Side-chain swaps in a minibinder against a BFN domain-containing protein

The target is a BFN domain-containing protein from Acidobacteriota.

Target sequence: MRKAAEHRPPVRMTVRALVMDPVSNMPVVILQDDDQTRLLPIWIGVCEANAISLVLEGVPTPRPMTHDLIRELLTATGFTVDHVLIHTLSDSVFLASIHLVNGTGEAREVDSRPSDALALALRTNSVILVDPDVLTKAVVSEPSQDEAIRSILERLRPEDLGEYEM

Starting binder: RHYRKKVLAILYKDGSFLIITTEESDGSKHITVLFYNKNFQFTESIEVDFRDGKIVRIIVREYPVQ

Predicted structure:
Amino acid sequence: MRKAAEHRPPVRMTVRALVMDPVSNMPVVILQDDDQTRLLPIWIGVCEANAISLVLEGVPTPRPMTHDLIRELLTATGFTVDHVLIHTLSDSVFLASIHLVNGTGEAREVDSRPSDALALALRTNSVILVDPDVLTKAVVSEPSQDEAIRSILERLRPEDLGEYEM
Amino acid sequence: RHYRKKVLAILYKDGSFLIITTEESDGSKHITVLFYNKNFQFTESIEVDFRDGKIVRIIVREYPVQ
């Protein structure tokens, strides 16, 4: 899949928080790299946000949620989650895959929404990987790429603030 | 041209961060800036609308922290 000489390895990231975007009224899952220098925000659905929130907050449920059932089905069939990968950002849609392995070394790759892959990874304590091309396309914060936008923000904040709404 | 969306996150040393969304289509542009403190609490948003390269609307909202 990857060429060793020219392809950057996937970046390990963790789910750091689930926040709300009050402008769009959508939940946003915040991924952060191990160096704590980059964030990847991913807008997700309310139901999937709830699935992630329950694990992050350690809230027990009286019945297995869908992602708990998926974990149990994997166990029953002898598969474990090796990692999840967010590998594509196309037309503002993130694509992910769940990478499974069994006891004989057989591997399977399952297409998934990032929200489902993350919910499962959290329940299975699996590694979350992000393709560096996704980070580049999502315009993840780097100082040189951010200077023009920071200048716009600084210009807008002090001089363009008008009426506040509370 | 078709709709494009870019997302940028800026993480500051004090742990606070911004999420900036830029959406463009046919001479219009919408920029949304979301401000979060180090405890991941939303504190402020700025929305800026552009038409033909000129600002036509700015909305600033603050969210009180406790």

Every structure and outcome here is a computed prediction, and none is a laboratory measurement.

Carrying K6Q and L8Q, the modelled complex appears less stable than the starting one, which remains the working design. Both swaps are in the binder's first strand, where position 6 has no settled partner either way. Leu8 lies against the target's Asp146, whereas Gln8 only grazes its Ala138, Val140 and Ile149 as the binder shifts, so looser packing may be the cost.

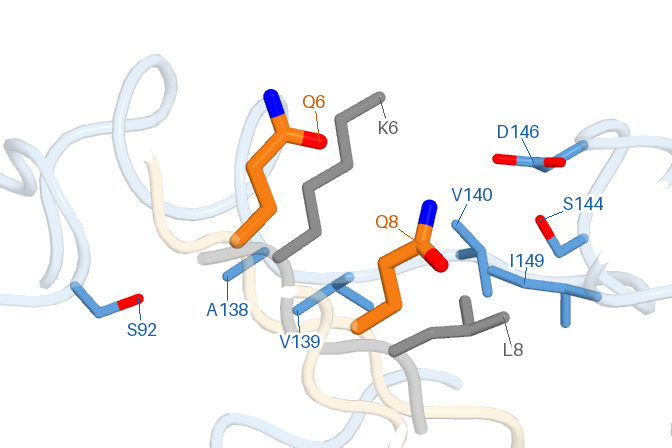
L8Q and K6Q near target Val140, Asp146 and Ile149, with old side chains gray, new ones orange and target residues blue. Only one of the repeated predictions is pictured each time, with dashes for its possible hydrogen bonds; the discussion ignores those that don't recur across predictions.

V7P and L8N are predicted to make the binder bind far worse, and both are dropped. In the first strand, Val7 rests on target Pro41 and Trp43, and Leu8 on target Asp146; after the swaps, the binder cannot be placed reliably. Proline lacks a backbone NH and fits strands poorly, while asparagine gives up a hydrophobic surface, so either could be responsible.

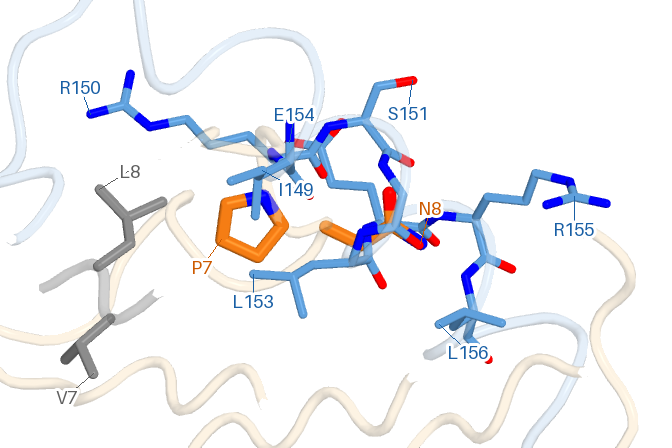
V7P and L8N laid onto the earlier pose, with target Ile149, Ile152 and Leu156.

Under S45Y and E47Y, computed binding is severely impaired, and the working design stands. In the binder's fourth strand, Ser45 brushes the target's Val23 and Glu47 leans on it. The tyrosine version finds no convincing docking, perhaps because the rings are too bulky for this small patch of target loop.

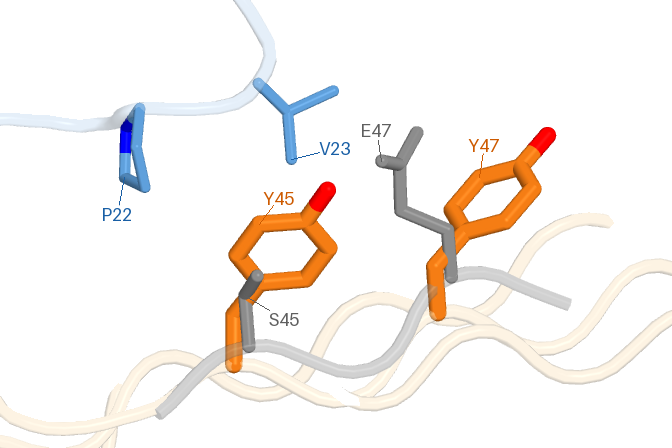
S45Y and E47Y beside target Pro22 and Val23.

With the loop swaps F40M and P64W in place, the modelled binder binds less well, so neither is kept. Met40 covers target Arg16 and Ala17 as Phe40 does, and position 64 stays unengaged. The binder moves, and its Gly15 backbone even gains a hydrogen bond to target Arg16. These contacts do not explain the decline.

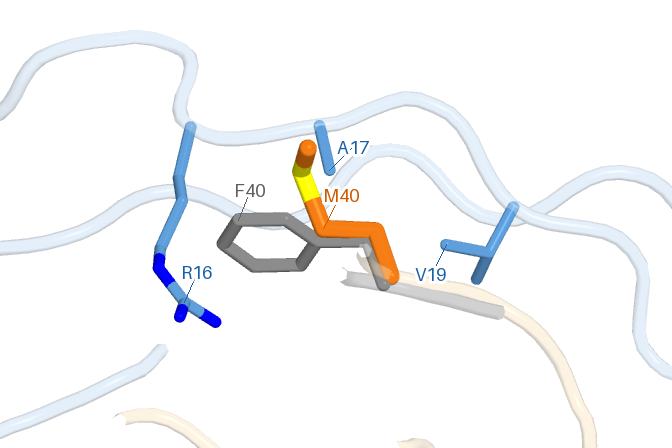
F40M with target Arg16, Ala17 and Val19.

A9Y and F42M are expected to lower affinity sharply and are set aside. The binder's Ala9, in the first strand, sits against target Leu39, and its loop residue Phe42 against target Pro22. The new design has no dependable pose. Crowding from a tyrosine in an alanine's space is a reasonable guess, though the methionine may contribute.

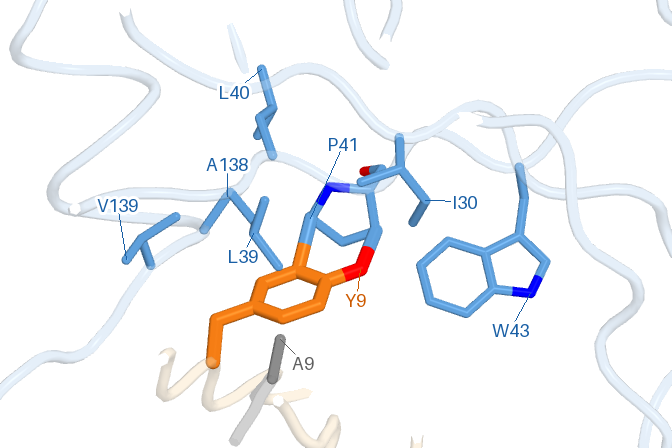
A9Y among target Ile30, Leu39, Pro41 and Trp43.

With I19M and F35Y, the predicted complex looks much less stable than the working design, which stays. Met19, in the binder's second strand, keeps the isoleucine's contacts with target Pro41 and Trp43 and also reaches target Val28. Position 35, in the third strand, holds no lasting contact before or after. The pose changes, but nothing in these contacts accounts for so large a loss.

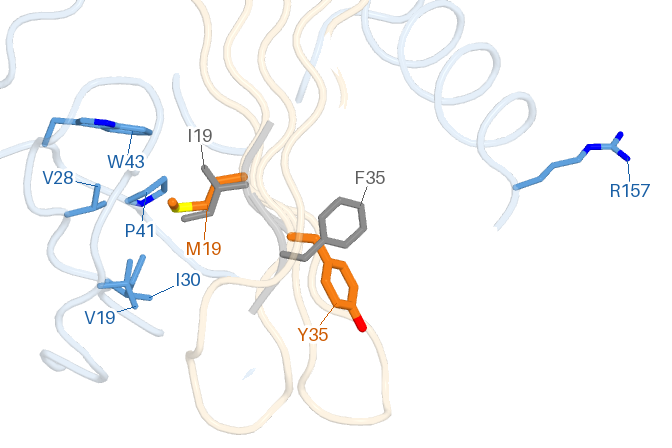
I19M and F35Y with target Val28, Pro41 and Trp43.

F40L and E47V make the binder bind far worse in the prediction, and are not carried forward. They replace the loop phenylalanine lying on target Arg16 and Ala17 and the fourth-strand glutamate on target Val23, leaving the binder's placement uncertain. Both new side chains are shorter and may fall short of their partners.

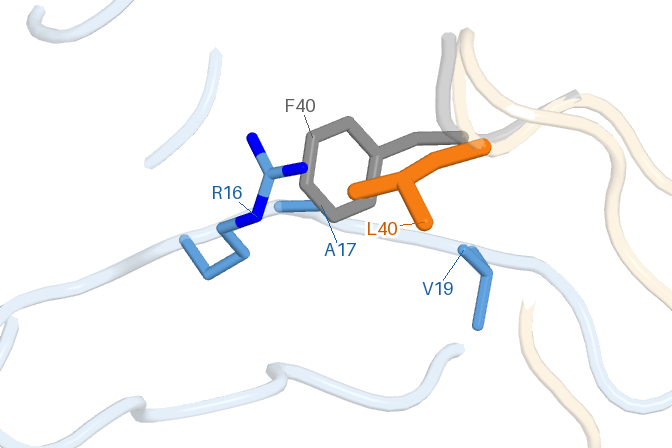
F40L with target Arg16, Ala17 and Val19.

Predicted binding under V7G and T21V is badly impaired, so the working design is unchanged. Glycine strips away the first-strand side chain that meets target Pro41 and Trp43, while the binder's Thr21, in the second strand, only skims that tryptophan. No clear pose emerges. As with Pro7, losing the valine is a plausible cause, but neither design isolates it.

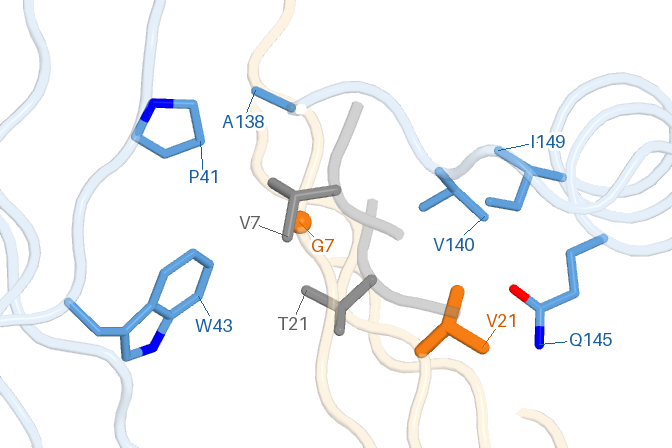
V7G and T21V near target Pro41 and Trp43.

With A9I and I58M in place, the binder is predicted to bind more weakly, and the pair is dropped. Its Ile9 retains target Leu39 and adds Val139. In the fifth strand, Met58 settles on target Leu156, where Ile58 only brushes target Asp160. The added packing comes with a shifted pose, and together with Tyr9 it suggests that position 9 may have little spare room.

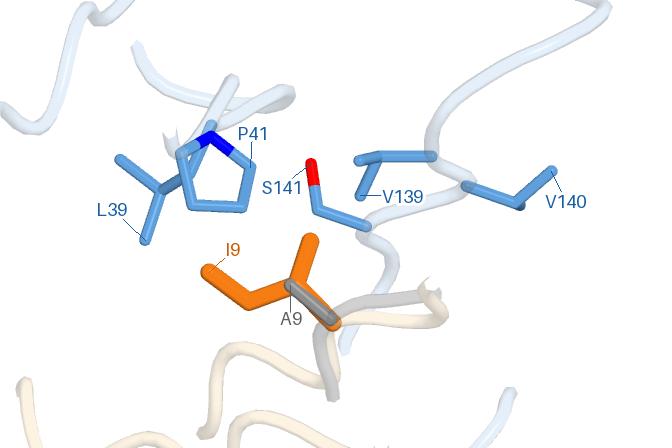
A9I with target Leu39, Pro41 and Val139.

Y36F and V60P are expected to reduce affinity greatly, and neither is retained. In the binder's third strand, Phe36 still lies on target Val19 but lacks the hydroxyl with which Tyr36 hydrogen-bonds to the backbone of target Met20. Pro60 loses the valine's glancing contacts with target Leu161, Glu163 and Tyr164, and may distort the fifth strand. Either change could outweigh the contact that binder Tyr63 gains with target Pro22 in the altered pose.

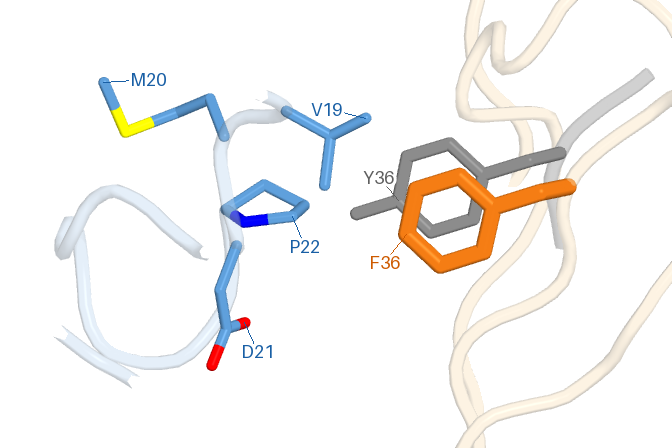
Y36F beside target Val19, Met20 and Pro22.

Carrying K5R and I58K, the computed complex appears more stable, and this becomes the working design. In the binder's first strand, Arg5 keeps the lysine's contact with target Ser92 and adds Trp43, whose ring suits a flat guanidinium group. Lys58 has no regular partner, giving up a faint touch on target Asp160. The binder also repositions, so the gain cannot be assigned to either swap alone.

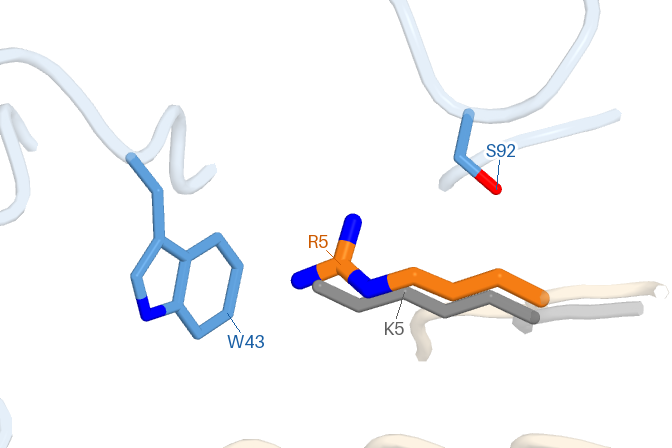
K5R with target Trp43 and Ser92.

F42I and I55K are predicted to make the binder bind better, and both join the working design. Its loop residue Ile42 holds target Pro22 as the phenylalanine does, with less bulk. In the fifth strand, where Ile55 is unengaged, Lys55 lies along target Asp160 and Leu161, a reasonable setting for a long aliphatic chain with a positive tip.

As the pose adjusts, binder Leu11, Lys13 and Val48 pick up target Leu39, Glu142 and Leu161, respectively. Binder Ile20 lets go of target Ile149, and binder Leu34 of target Val23. The benefit may come from this wider reseating.

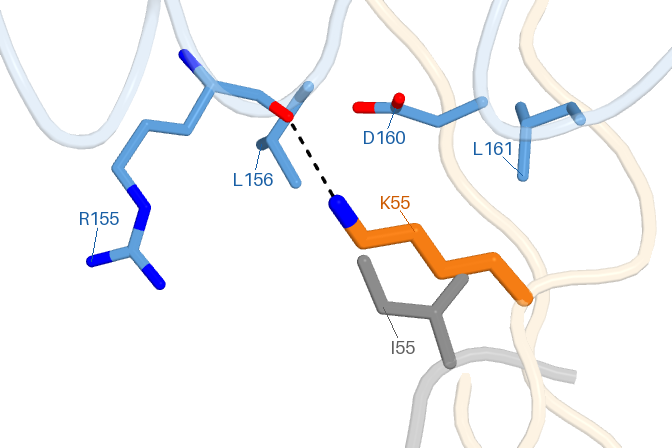
I55K near target Leu156, Asp160 and Leu161.

Under V48L and K55Y, modelled binding is essentially preserved, and the working design keeps Val48 and Lys55. In the fourth strand, Leu48 holds target Leu156 but loses Leu161, while the binder's Tyr55 stays on target Leu161 and loses Asp160. A positive charge at position 55 therefore seems dispensable, at least alongside Leu48.

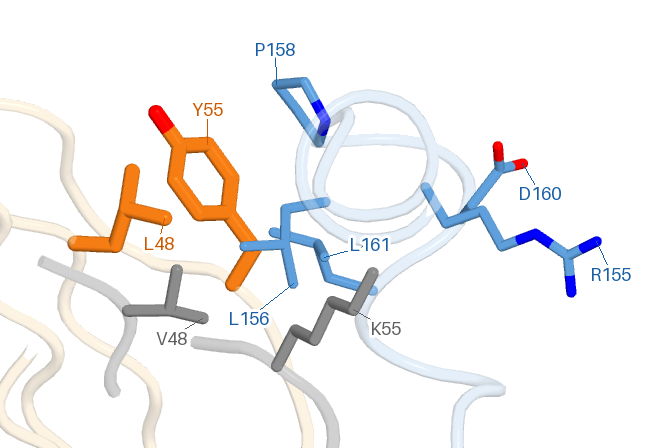
K55Y and V48L with target Leu156, Asp160 and Leu161.

With F40D and S45T in place, the binder is predicted to bind more tightly, and both swaps are carried forward. Its Phe40 lies over target Arg16, Ala17 and Val19; Asp40 keeps the alanine contact and forms a salt bridge with the arginine. In the fourth strand, Thr45 adds a methyl group and nestles against target Pro22 and Val23, where serine only grazes the valine. Charge pairing and closer packing could both help.

The binder shifts too. Its Gly15 backbone hydrogen-bonds to target Arg16, its Phe17 meets that same arginine, and its Leu11 reaches target Gln36. Meanwhile binder Lys13 leaves target Glu142, and binder Val48 leaves target Leu156 and Leu161.

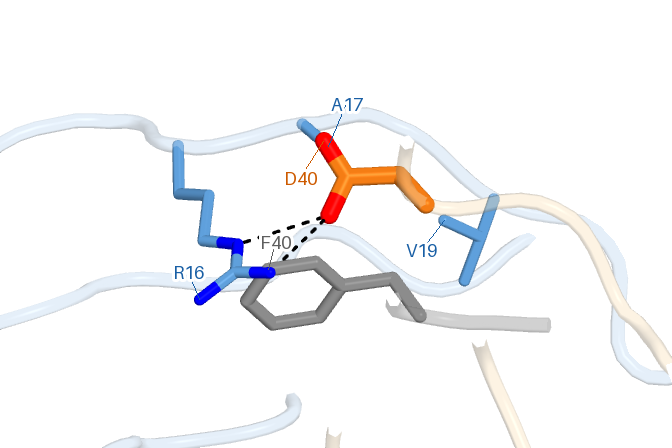
F40D with target Arg16, Ala17 and Val19.

I31R and D40W are expected to lower affinity and are not adopted. Trp40 covers target Arg16 and Ala17 but cannot form the salt bridge, a likely source of the loss. In the third strand, Arg31 trades light touches on target Ala148 and Ile152 for one on Leu156. In the resulting pose, binder Leu11 and Phe17 lose target Gln36 and Arg16, while binder Arg5, Leu8 and Lys13 gain target Ser92, Lys137 and Glu142, respectively.

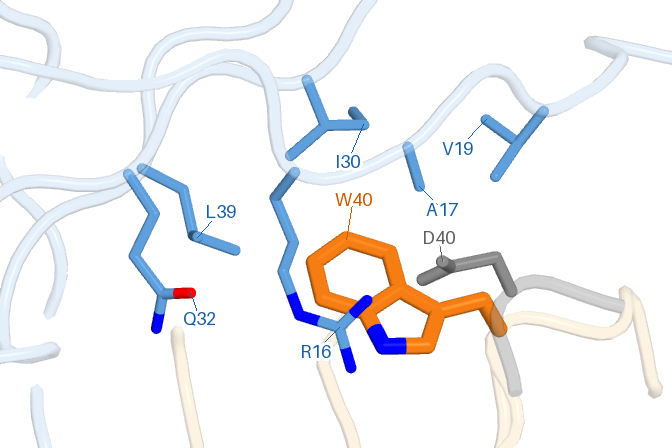
D40W with target Arg16, Ala17 and Leu39.

Bearing R5K and F17H, the modelled complex appears far less stable, and the working design holds. The binder's Phe17, in the second strand, fits against target Arg16, Ile30 and Leu39, whereas its Arg5 by now only skims target Trp43 and Ser92. The new design cannot be docked with any certainty. A smaller, more polar histidine is probably a poor match for that largely hydrophobic site.

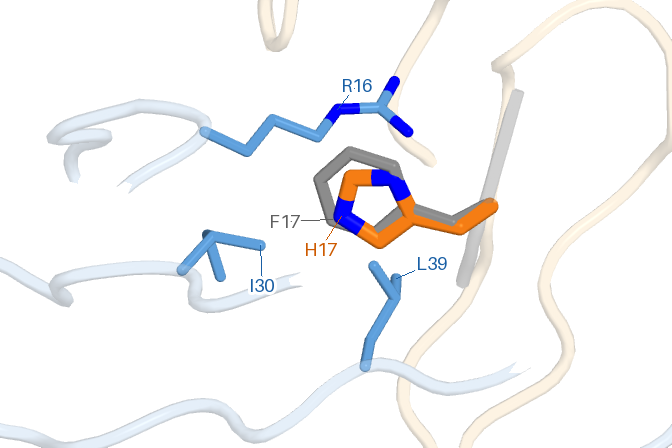
F17H laid onto the earlier pose, with target Arg16, Ile30 and Leu39.

R5K and Y12H make little difference to predicted binding, so the working design stays as it is. In the first strand, Lys5 just brushes target Ser92, and position 12 has no consistent partner with either ring. The binder shifts, bringing its Lys58 against target Leu156 with a hydrogen bond to that residue's backbone. Because R5K is tolerated here, F17H is the likelier cause of the preceding design's loss.

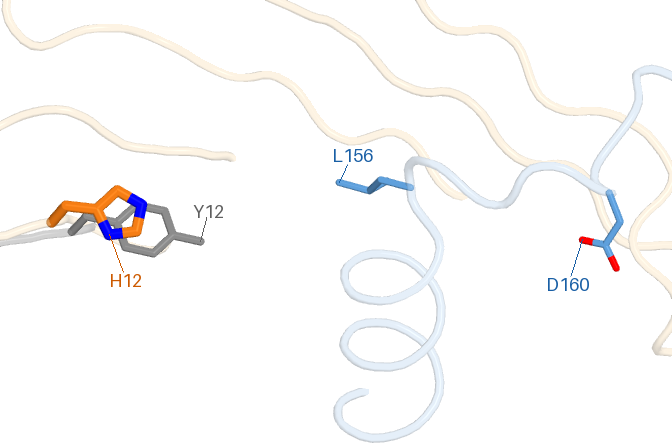
Y12H with target Leu156 and Asp160.

The best design overall carries K5R, F40D, F42I, S45T, I55K and I58K. It is predicted to bind far better than the starting binder, with a confidently modelled interface.

Final binder: RHYRRKVLAILYKDGSFLIITTEESDGSKHITVLFYNKNDQITETIEVDFRDGKKVRKIVREYPVQ

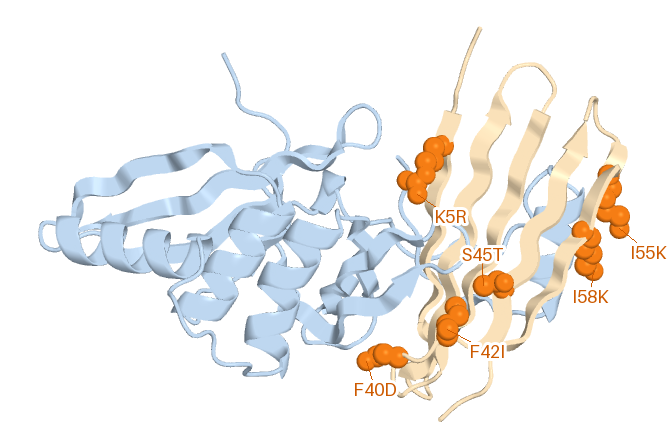
The whole final complex, with the target pale blue, the binder pale orange and side chains that differ from the start as orange spheres.

The predictions favor a binder that lays a largely hydrophobic sheet across the target's strands. Binder Val7, Ala9 and Ile19 cover the patch formed by target Leu39, Pro41 and Trp43, with branched side chains apparently preferred at 7 and 19 and a small one at 9. Binder Leu11 and Phe17 extend the packing around target Leu39, and the case for a nonpolar ring at 17 is among the clearest. Along the target's Pro22 and Val23 loop, the favored binder has compact Ile42 and Thr45, supported by Thr32, Glu47 and Tyr63.

Polar groups are favored where they have a specific partner: an acid at binder position 40 and the Gly15 backbone for target Arg16, and a tyrosine at 36 for the backbone of target Met20. Binder positions 5, 48 and 55 look more forgiving. Since the swaps come in pairs, each preference is an inference, but the predictions argue against proline or glycine in these strands, polar replacements for Leu8 or Phe17, extra bulk at 9, tyrosines at 45 and 47, and a hydrophobic side chain in place of Asp40.